# Shaping a nanobody interface for an invasion associated locus B protein

This site on an invasion associated locus B family protein from Frigidibacter poses a mixed chemical problem. Hydrophobic side chains on its strands lie among polar residues, charged loops and accessible backbone, so a binder must cover nonpolar surface while satisfying the hydrogen-bonding groups around it. Every structure and binding outcome here is computed, and none is measured.

Target sequence: MPVIPTTLRAAILILACSTAAPAQEAADPPQPQPPLWIIACSNETDPDELLCEVSQSIVMTAQNGQSQRVATLSFARAAGQADTQAFLALPLEVSLTEQAQIAVDGTERATFAWQSCDSSSCYATADVDEAWMAAMRAGTEMTAQFKARDQRDVSFAFQLRDFLRTEQMLP

Starting nanobody: QVQLAESGGGLVQPGGSLRLSCSASGGTSNVIMEGWYRQAPGKQRELVASIFLFQSSVTNYADSVKGRFTISRDNVEKRVYLEMNNLKPEDTAVYYCNAETLDDNYWGQGTQVTVSS

This is the structural model for those sequences.
């Protein structure tokens, strides 16, 4: 039987195999996926205009059991209007000197411009275009990248599962 | 990929003070909470203090240390501190620095604090 003497490849494979199942005690399991999209509609602001919003929030639950909502992404549309408004609520103590950058599956799609902060969040808005929305409907993950006050680059990831289905519920 | 290094532990008499310091390096981009935990022999690791990096007034303390310990963060040096005053023998433990992202927790190697006459 002709044995292929790929000793260099066999040595590499043996080395990889002989790393000896380094303990199954590896890293902790990944964090849970972000919550699914929530749709809510209201005419409380204007009784003659139904405004609907789809949103996803990211909540951190610390080891001590306390929870902090760290980000919310929303898309809103009023009945009878074609325009969609995009909103992002991010934490306090962010750097406002650079806008938040949006990528879908690693491709830049939008920029959120800071509008204001209150005692709970800093808020930003973005122009919505079809290329961005098409990417959201077909994609897996949207990231928002921004700078913290201490100049660290921060990236929060939103999961796009069910975005298409939920967006279709907007008027 | 976050690496944490504690310093400032040692031996001190009851009523004394110590300041612990923790530096973070490596992939610190997505750290959103930092804190201190401690573990005495035969006991479970417990929270001492934590601080939310996006709102530094949001802190949490174990009841046993409120009023005596203060957590703070230097945003320029990216260091978290634990100022420990009026130390008691019950505070004797290994103190661990902790950093949390949305997905993971990171721990330092620990620094021993011993409060003894």
């Amino acid at each position: 039987m002709p044995v292929i003497p790929t000793t260099l490849r066999a040595a590499i494979l043996i080395l990889a195999c002989s790393t000896a199942a380094p303990a199954q005690e590896a890293a902790d399991p990944p964090q849970p996926q972000p919550p699914l999209w929530i749709i809510a509609c209201s005419n409380e602001t204007d009784p003659d205009e139904l405004l609907c919003e789809v949103s996803q929030s990211i909540v951190m639950t610390a080891q001590n059991g306390q929870s902090q909502r760290v980000a919310t992404l929303s898309f809103a549309r009023a009945a009878g209007q074609a325009d969609t408004q995009a909103f992002l609520a991010l934490p306090l103590e962010v750097s406002l000197t650079e806008q938040a950058q949006i990528a879908v599956d690693g491709t830049e799609r939008a920029t959120f411009a800071w509008q204001s902060c209150d005692s709970s969040s800093c808020y930003a808005t973005a122009d919505v275009d079809e290329a961005w929305m098409a990417a959201m409907r077909a994609g897996t993950e949207m990231t928002a990248q921004f700078k913290a006050r201490d100049q660290r680059d921060v990236s929060f990831a939103f999961q796009l599962r069910d975005f298409l289905r939920t967006e279709q519920m907007l008027p | 990929q976050v690496q944490l290094a504690e310093s400032g532990g040692g031996l001190v008499q009851p009523g004394g003070s110590l300041r612990l310091s923790c530096s973070a390096s490596g992939g610190t981009s997505n750290v959103i909470m930092e804190g201190w935990y401690r573990q005495a022999p035969g006991k479970q690791r417990e929270l001492v203090a934590s601080i939310f990096l996006f709102q530094s007034s949001v802190t949490n303390y174990a009841d046993s240390v409120k009023g005596r310990f203060t957590i703070s963060r230097d945003n320029v040096e990216k260091r978290v501190y634990l100022e420990m005053n009026n130390l008691k023998p019950e505070d004797t433990a290994v103190y661990y620095c902790n950093a949390e992202t949305l997905d993971d927790n990171y721990w330092g190697q620990g620094t021993q604090v011993t409060v003894s006459s």

Numbering runs sequentially along each chain and follows no antibody scheme. Each mutant is made from, and compared with, the best design so far, called the parent sequence.

## 1. Binder position 50

The change is alanine in place of Ser50, a CDR2 residue that only grazes the target's Asn64. Predicted binding is essentially preserved, and the parent sequence stays. Alanine makes the same marginal contact, suggesting that the serine hydroxyl contributes little in this setting.

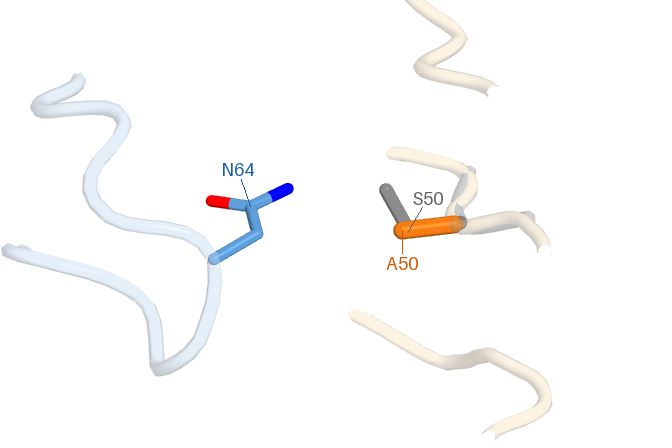
Alanine in place of Ser50 beside target Asn64, with the old side chain gray, the new one orange and the target blue. These views use one predicted model apiece and draw its polar contacts as dashes; the text counts only contacts that most of the models share.

## 2. Binder position 54

This mutant has leucine in place of Phe54 in CDR2. The phenylalanine packs against the target's Pro91, Val94, Phe146, Ala148 and Val154, and pairs backbone to backbone with Glu93.

With leucine introduced, predicted binding improves, and the change is carried forward. Leucine keeps target Pro91, Phe146 and Ala148, trades the valines for Phe156, and extends the backbone pairing to Leu92. Elsewhere, binder Tyr37 gains a hydrogen bond to the backbone of target Asn64. A smaller, more flexible hydrophobe may fill this pocket while letting the backbones align better.

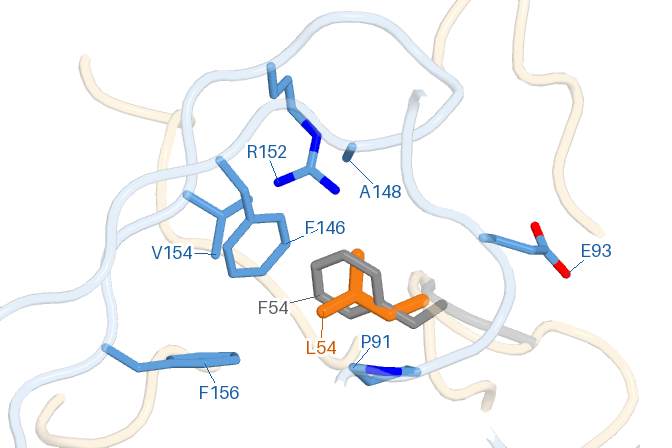
Leucine in place of Phe54, with target Pro91, Glu93, Phe146, Ala148 and Phe156.

## 3. Binder position 52

Here CDR2 takes tyrosine in place of Phe52, whose ring lies against the target's Gln68, Val70 and Pro91. The mutant ties on predicted affinity and is set aside. Tyrosine touches the same residues, while binder Leu54 loses contact with target Phe146. The added hydroxyl appears to find no useful partner.

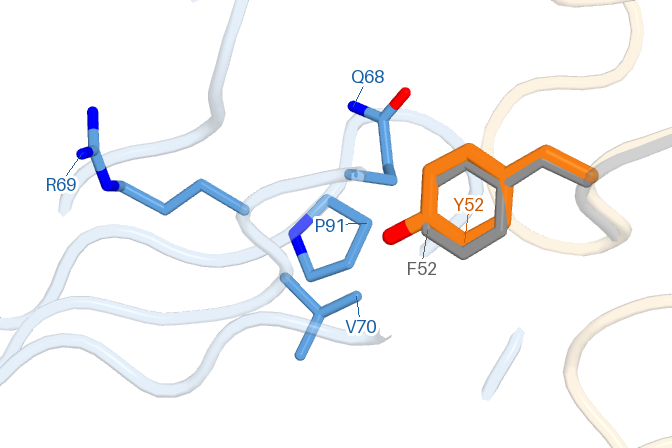
Tyrosine in place of Phe52, near target Gln68, Val70 and Pro91.

## 4. Binder position 101

The change is tyrosine in place of Thr101, a CDR3 residue that scarcely reaches the target's Met60. Relative to the parent sequence, the modelled interaction is much weaker, and threonine stays.

Tyrosine hydrogen-bonds to the backbone of target Ser155, and binder Glu34 gains a salt bridge with target Arg152. However, the CDR1 backbone at Thr28, Ser29 and Val31 loses its hydrogen bonds to that arginine. The bulky ring probably disturbs an arrangement worth more than the new contacts.

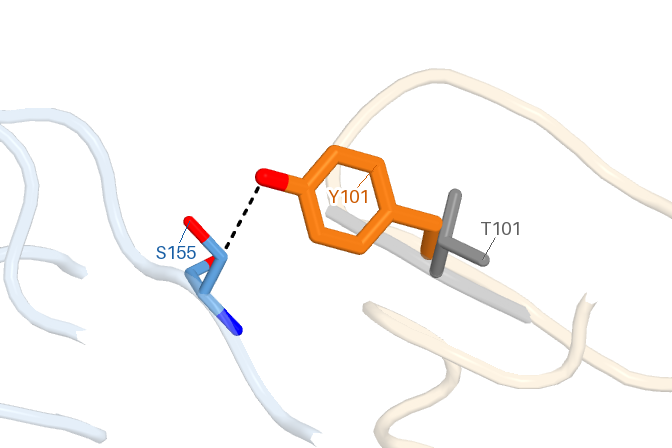
Tyrosine in place of Thr101, beside target Ser155.

## 5. Binder position 30

This mutant carries leucine in place of Asn30, which hydrogen-bonds from CDR1 to the backbone of the target's Ser155. A large amount of predicted affinity is lost, so the change is dropped. No reliable bound structure emerges. Leucine is close to asparagine in size but has no polar side-chain atoms, so it plausibly leaves the target backbone unsatisfied.

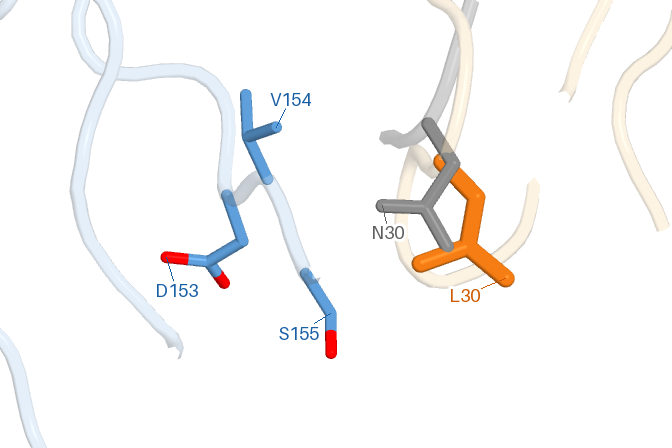
Leucine in place of Asn30, by target Asp153, Val154 and Ser155.

## 6. Binder position 58

CDR2 receives isoleucine in place of Val58, which brushes the target's Gln66 and Gln68. Expected affinity is about unaltered, and the parent sequence stands. Isoleucine packs against target Gln68, while binder Asn60 loses contact with target Gln66. Extra carbon at this polar edge seems merely to exchange one modest contact for another.

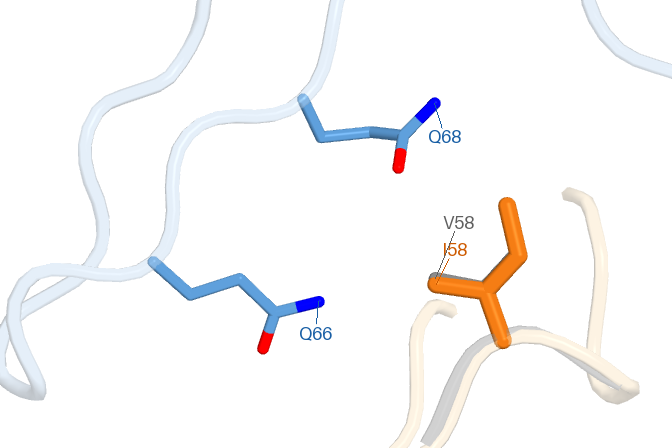
Isoleucine in place of Val58, with target Gln66 and Gln68.

## 7. Binder position 54

The change is valine in place of Leu54, which sits among the target's Pro91, Phe146, Ala148 and Phe156 and pairs with the backbone of Leu92 and Glu93. Predicted binding is severely impaired, and leucine is retained.

The complex cannot be modelled with confidence. Valine is shorter and branches next to the backbone, so it may fail to reach into a pocket that both leucine and phenylalanine can occupy.

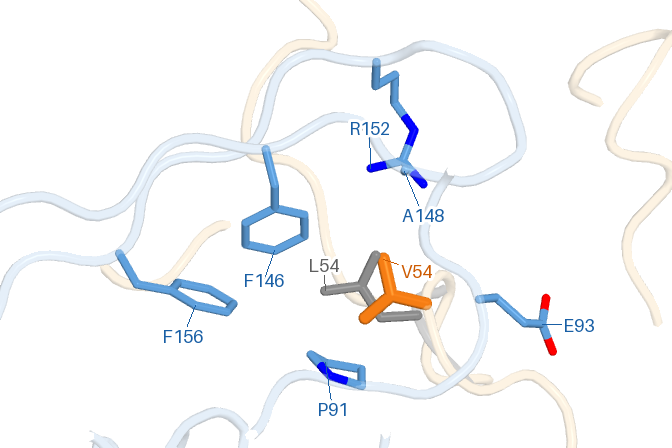
Valine in place of Leu54, with target Pro91, Glu93, Phe146, Ala148 and Phe156.

## 8. Binder position 102

Here CDR3 has asparagine in place of Leu102, which rests on the target's Ile58, Met60 and Phe156. With this change, computed binding weakens sharply, and the parent sequence is kept. There is no dependable structure to inspect, but an amide on this hydrophobic patch would likely give up water without gaining hydrogen bonds in return.

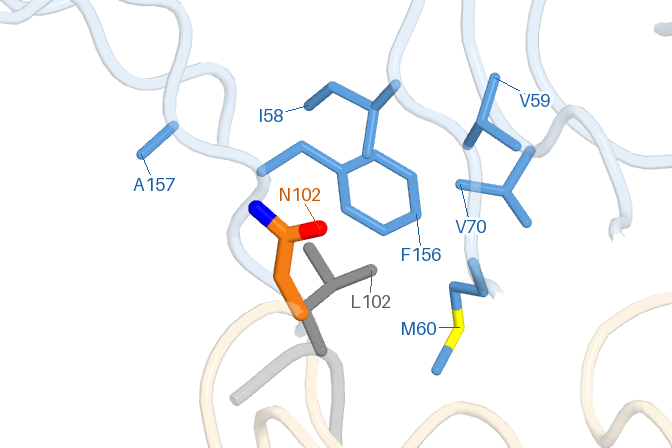
Asparagine in place of Leu102, near target Ile58, Met60 and Phe156.

## 9. Binder position 55

This mutant has phenylalanine in place of Gln55, a CDR2 residue lying against the target's Leu92. It loses heavily on predicted affinity and is not adopted. Its placement on the target is uncertain, so contacts cannot explain the result. The ring may be hard to accommodate among its present neighbors, which include binder Phe52.

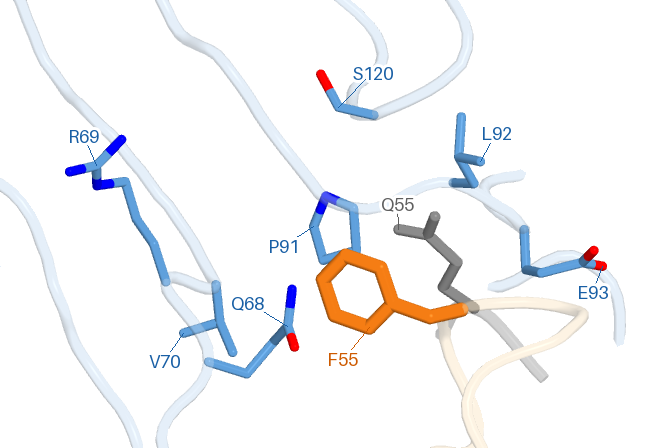
Phenylalanine in place of Gln55, with target Val70, Pro91, Leu92 and Ser120.

## 10. Binder position 52

The change is tryptophan in place of Phe52, which contacts the target's Gln68, Val70 and Pro91. It makes the modelled interaction stronger, and this mutant becomes the parent sequence.

The indole leaves target Val70 and Pro91 and spreads across Met60, Ala62, Gln66, Ser67 and Gln68. Binder Met33 shifts from target Met60 to Ala62, and binder Gln55 gains hydrogen bonds to the backbone of target Leu92 and Ser120, although binder Tyr37 loses its bond to target Asn64. The broader ring probably covers this partly polar surface better than phenylalanine or tyrosine can.

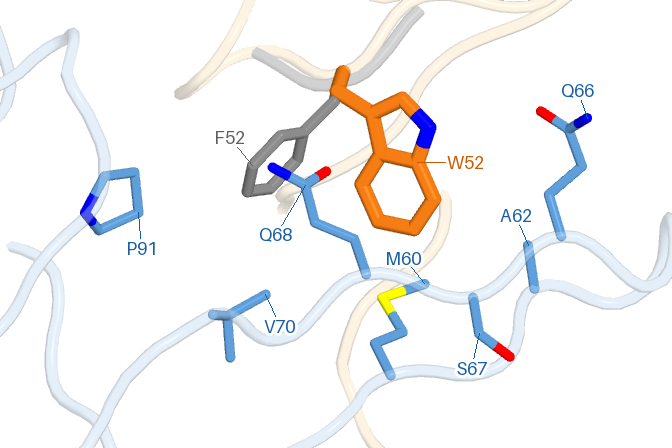
Tryptophan in place of Phe52, with target Met60, Ala62, Gln66, Ser67 and Gln68.

## 11. Binder positions 102 and 105

CDR3 takes isoleucine in place of Leu102 and alanine in place of Asn105. The leucine packs against the target's Ile58, Met60 and Phe156, and the asparagine hydrogen-bonds to its Gln63. Predicted affinity is gained, and both changes are carried forward.

Isoleucine keeps target Met60 and Phe156, alanine packs against Gln63, and binder Tyr37 recovers its bond to the backbone of target Asn64. Binder Trp52 loses contact with target Ala62 and Gln66. The loop may sit more comfortably while keeping the hydrophobic patch covered, but neither change can be credited alone.

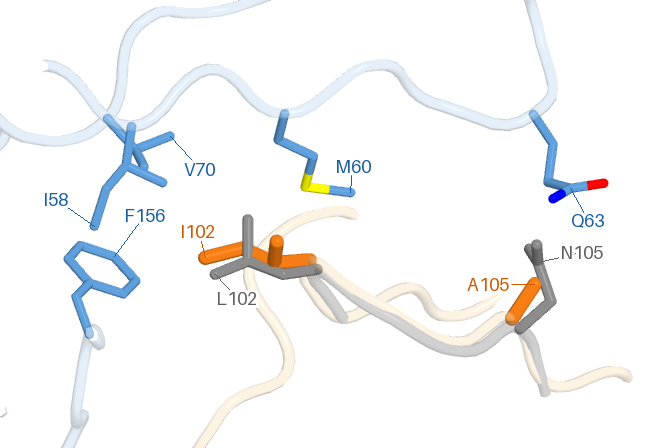
Isoleucine in place of Leu102 and alanine in place of Asn105, with target Met60, Gln63 and Phe156.

## 12. Binder positions 52 and 102

This mutant combines glutamine in place of Trp52 with glutamate in place of Ile102. Both old residues touch the target's Met60, with the tryptophan also reaching Gln68 and the isoleucine Phe156. Expected affinity is badly compromised, and neither change is kept.

No convincing complex is predicted. Removing hydrophobic cover from Met60 and bringing a charge near Phe156 are both plausible costs, though their shares cannot be separated.

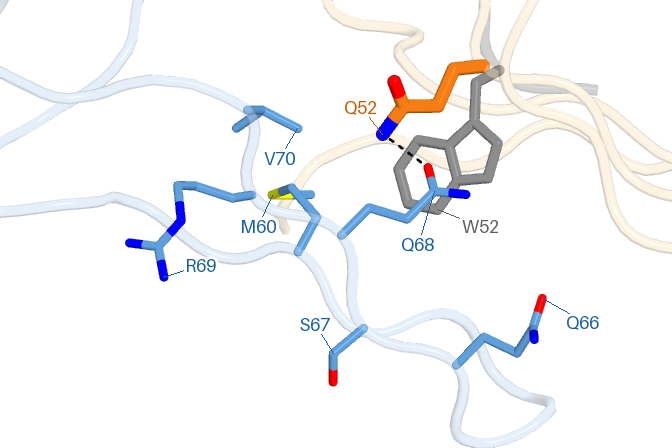
Glutamine in place of Trp52, near target Met60, Gln66 and Gln68.

## 13. Binder position 33

The change is valine in place of Met33, a CDR1 residue now touching the target's Ala62. Predicted binding improves, and valine enters the parent sequence.

Valine contacts both Met60 and Ala62 on the target. Binder Trp52 gains packing and a hydrogen bond with target Gln66, while binder Glu100 loses contact with Met60. The compact side chain may leave the tryptophan more room to settle.

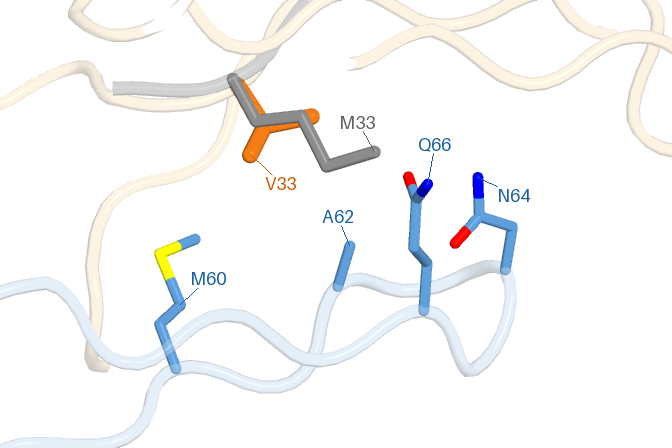
Valine in place of Met33, with target Met60, Ala62 and Gln66.

## 14. Binder position 54

Here CDR2 has proline in place of Leu54, which packs against the target's Pro91 and Phe146 and pairs with the backbone of Leu92 and Glu93. With proline introduced, computed binding is greatly weakened, so leucine stays.

Proline only skims target residues 91 to 93, and the pairing disappears. Its short ring and lack of a backbone NH likely account for both losses. Binder Glu34 again forms a salt bridge with target Arg152, while binder Ser29 loses its bond to that arginine.

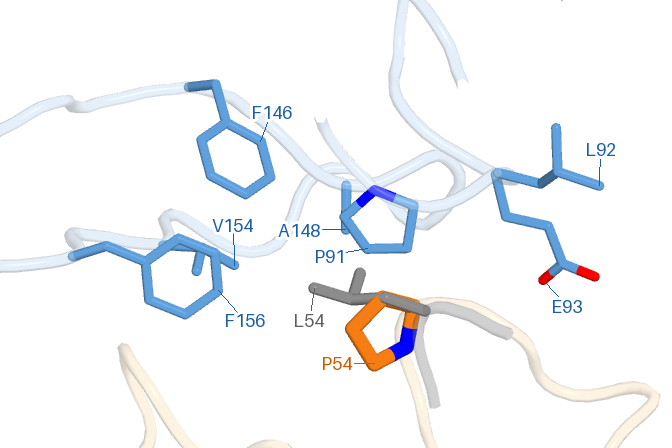
Proline in place of Leu54, with target Pro91, Leu92, Glu93 and Phe146.

## 15. Binder position 55

Phenylalanine in place of Gln55 is tried on the current parent sequence, where the glutamine touches the target's Leu92 and hydrogen-bonds to the backbone of Ser120. The mutant ties on predicted affinity, and glutamine remains.

The ring packs against target Gln68, Val70 and Pro91, apparently offsetting losses that include the bond to Ser120 and a bond from binder Ser56 to target Glu93. This is the surface that binder Phe52 occupied in mutant 9. Tryptophan at 52 may have freed enough of it to make the same change tolerable, although other positions also differ.

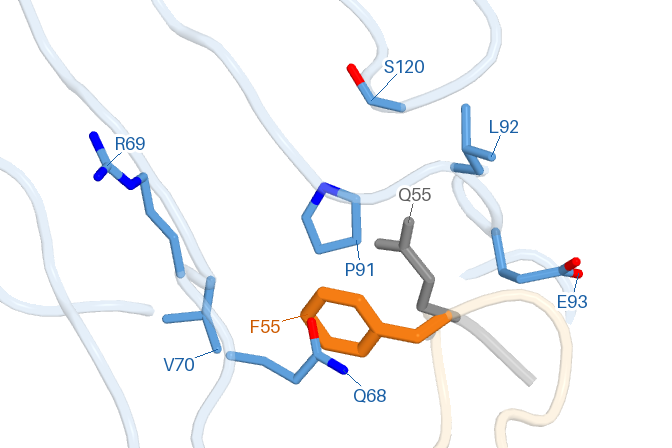
Phenylalanine in place of Gln55, with target Gln68, Val70 and Pro91.

## 16. Binder positions 32 and 50

The changes are proline in place of Ile32 in CDR1 and leucine in place of Ser50 in CDR2. The isoleucine lies against the target's Met60 and Phe156, and the serine now hydrogen-bonds to its Asn64. Together they make the modelled interaction far weaker, and both are dropped.

Proline keeps target Met60 but loses Phe156, and leucine packs against Asn64 without the hydrogen bond. Binder Thr28 and Ser29 lose their backbone bonds to target Arg152, which instead forms a salt bridge with binder Glu34. Proline may distort CDR1, but leucine could share the responsibility.

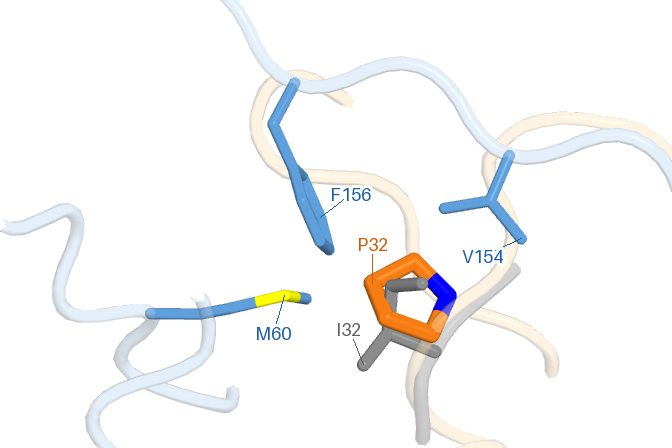
Proline in place of Ile32, near target Met60, Val154 and Phe156.

## The resulting design

The best design overall is mutant 13, which differs from the start by Val33, Trp52, Leu54, Ile102 and Ala105. It is predicted to bind far better than the starting nanobody, with a confidently modelled interface.

Final sequence: QVQLAESGGGLVQPGGSLRLSCSASGGTSNVIVEGWYRQAPGKQRELVASIWLLQSSVTNYADSVKGRFTISRDNVEKRVYLEMNNLKPEDTAVYYCNAETIDDAYWGQGTQVTVSS

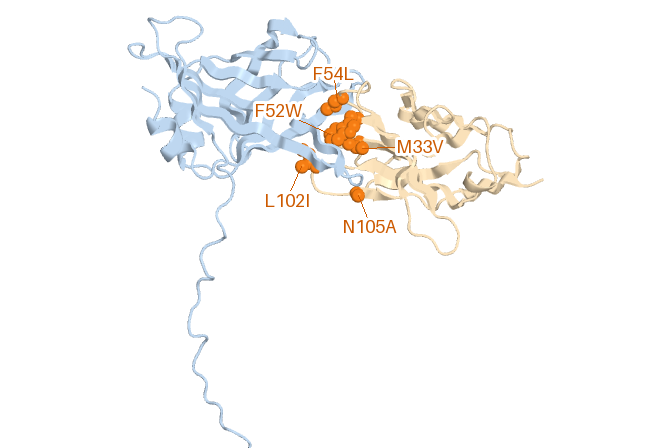
The final complex, with the target pale blue, the binder pale orange and side chains that differ from the start as orange spheres.

## What this target wants

The predictions favor hydrophobic cover over the target's Met60 and Phe156, supplied by binder Ile32 and Ile102. Beside them, compact Val33 and broad Trp52 extend the interface from Met60 toward target Ala62, Gln66 and Gln68. At binder position 54, leucine does best among the residues tried, reaching target Pro91 and Phe146 while pairing with the backbone of Leu92 and Glu93.

The favored designs also preserve the polar rim. The backbone of binder Thr28, Ser29 and Val31 bonds to target Arg152, and binder Asn30 bonds to the backbone of target Ser155. Binder Glu100 and Ala105 meet target Gln63, while framework Arg73 forms a salt bridge with target Asp150, although these contacts are not tested individually.

The predictions argue against valine or proline at binder position 54, a polar residue at 102, leucine at 30 and tyrosine at 101. A salt bridge from binder Glu34 to target Arg152 is no sign of progress, since it appears only in mutants predicted to be much weaker, each with CDR1 bonds to that arginine lost. Modest changes at 50 and 58 make little difference, and room for an aromatic ring at 55 depends on the surrounding binder sequence.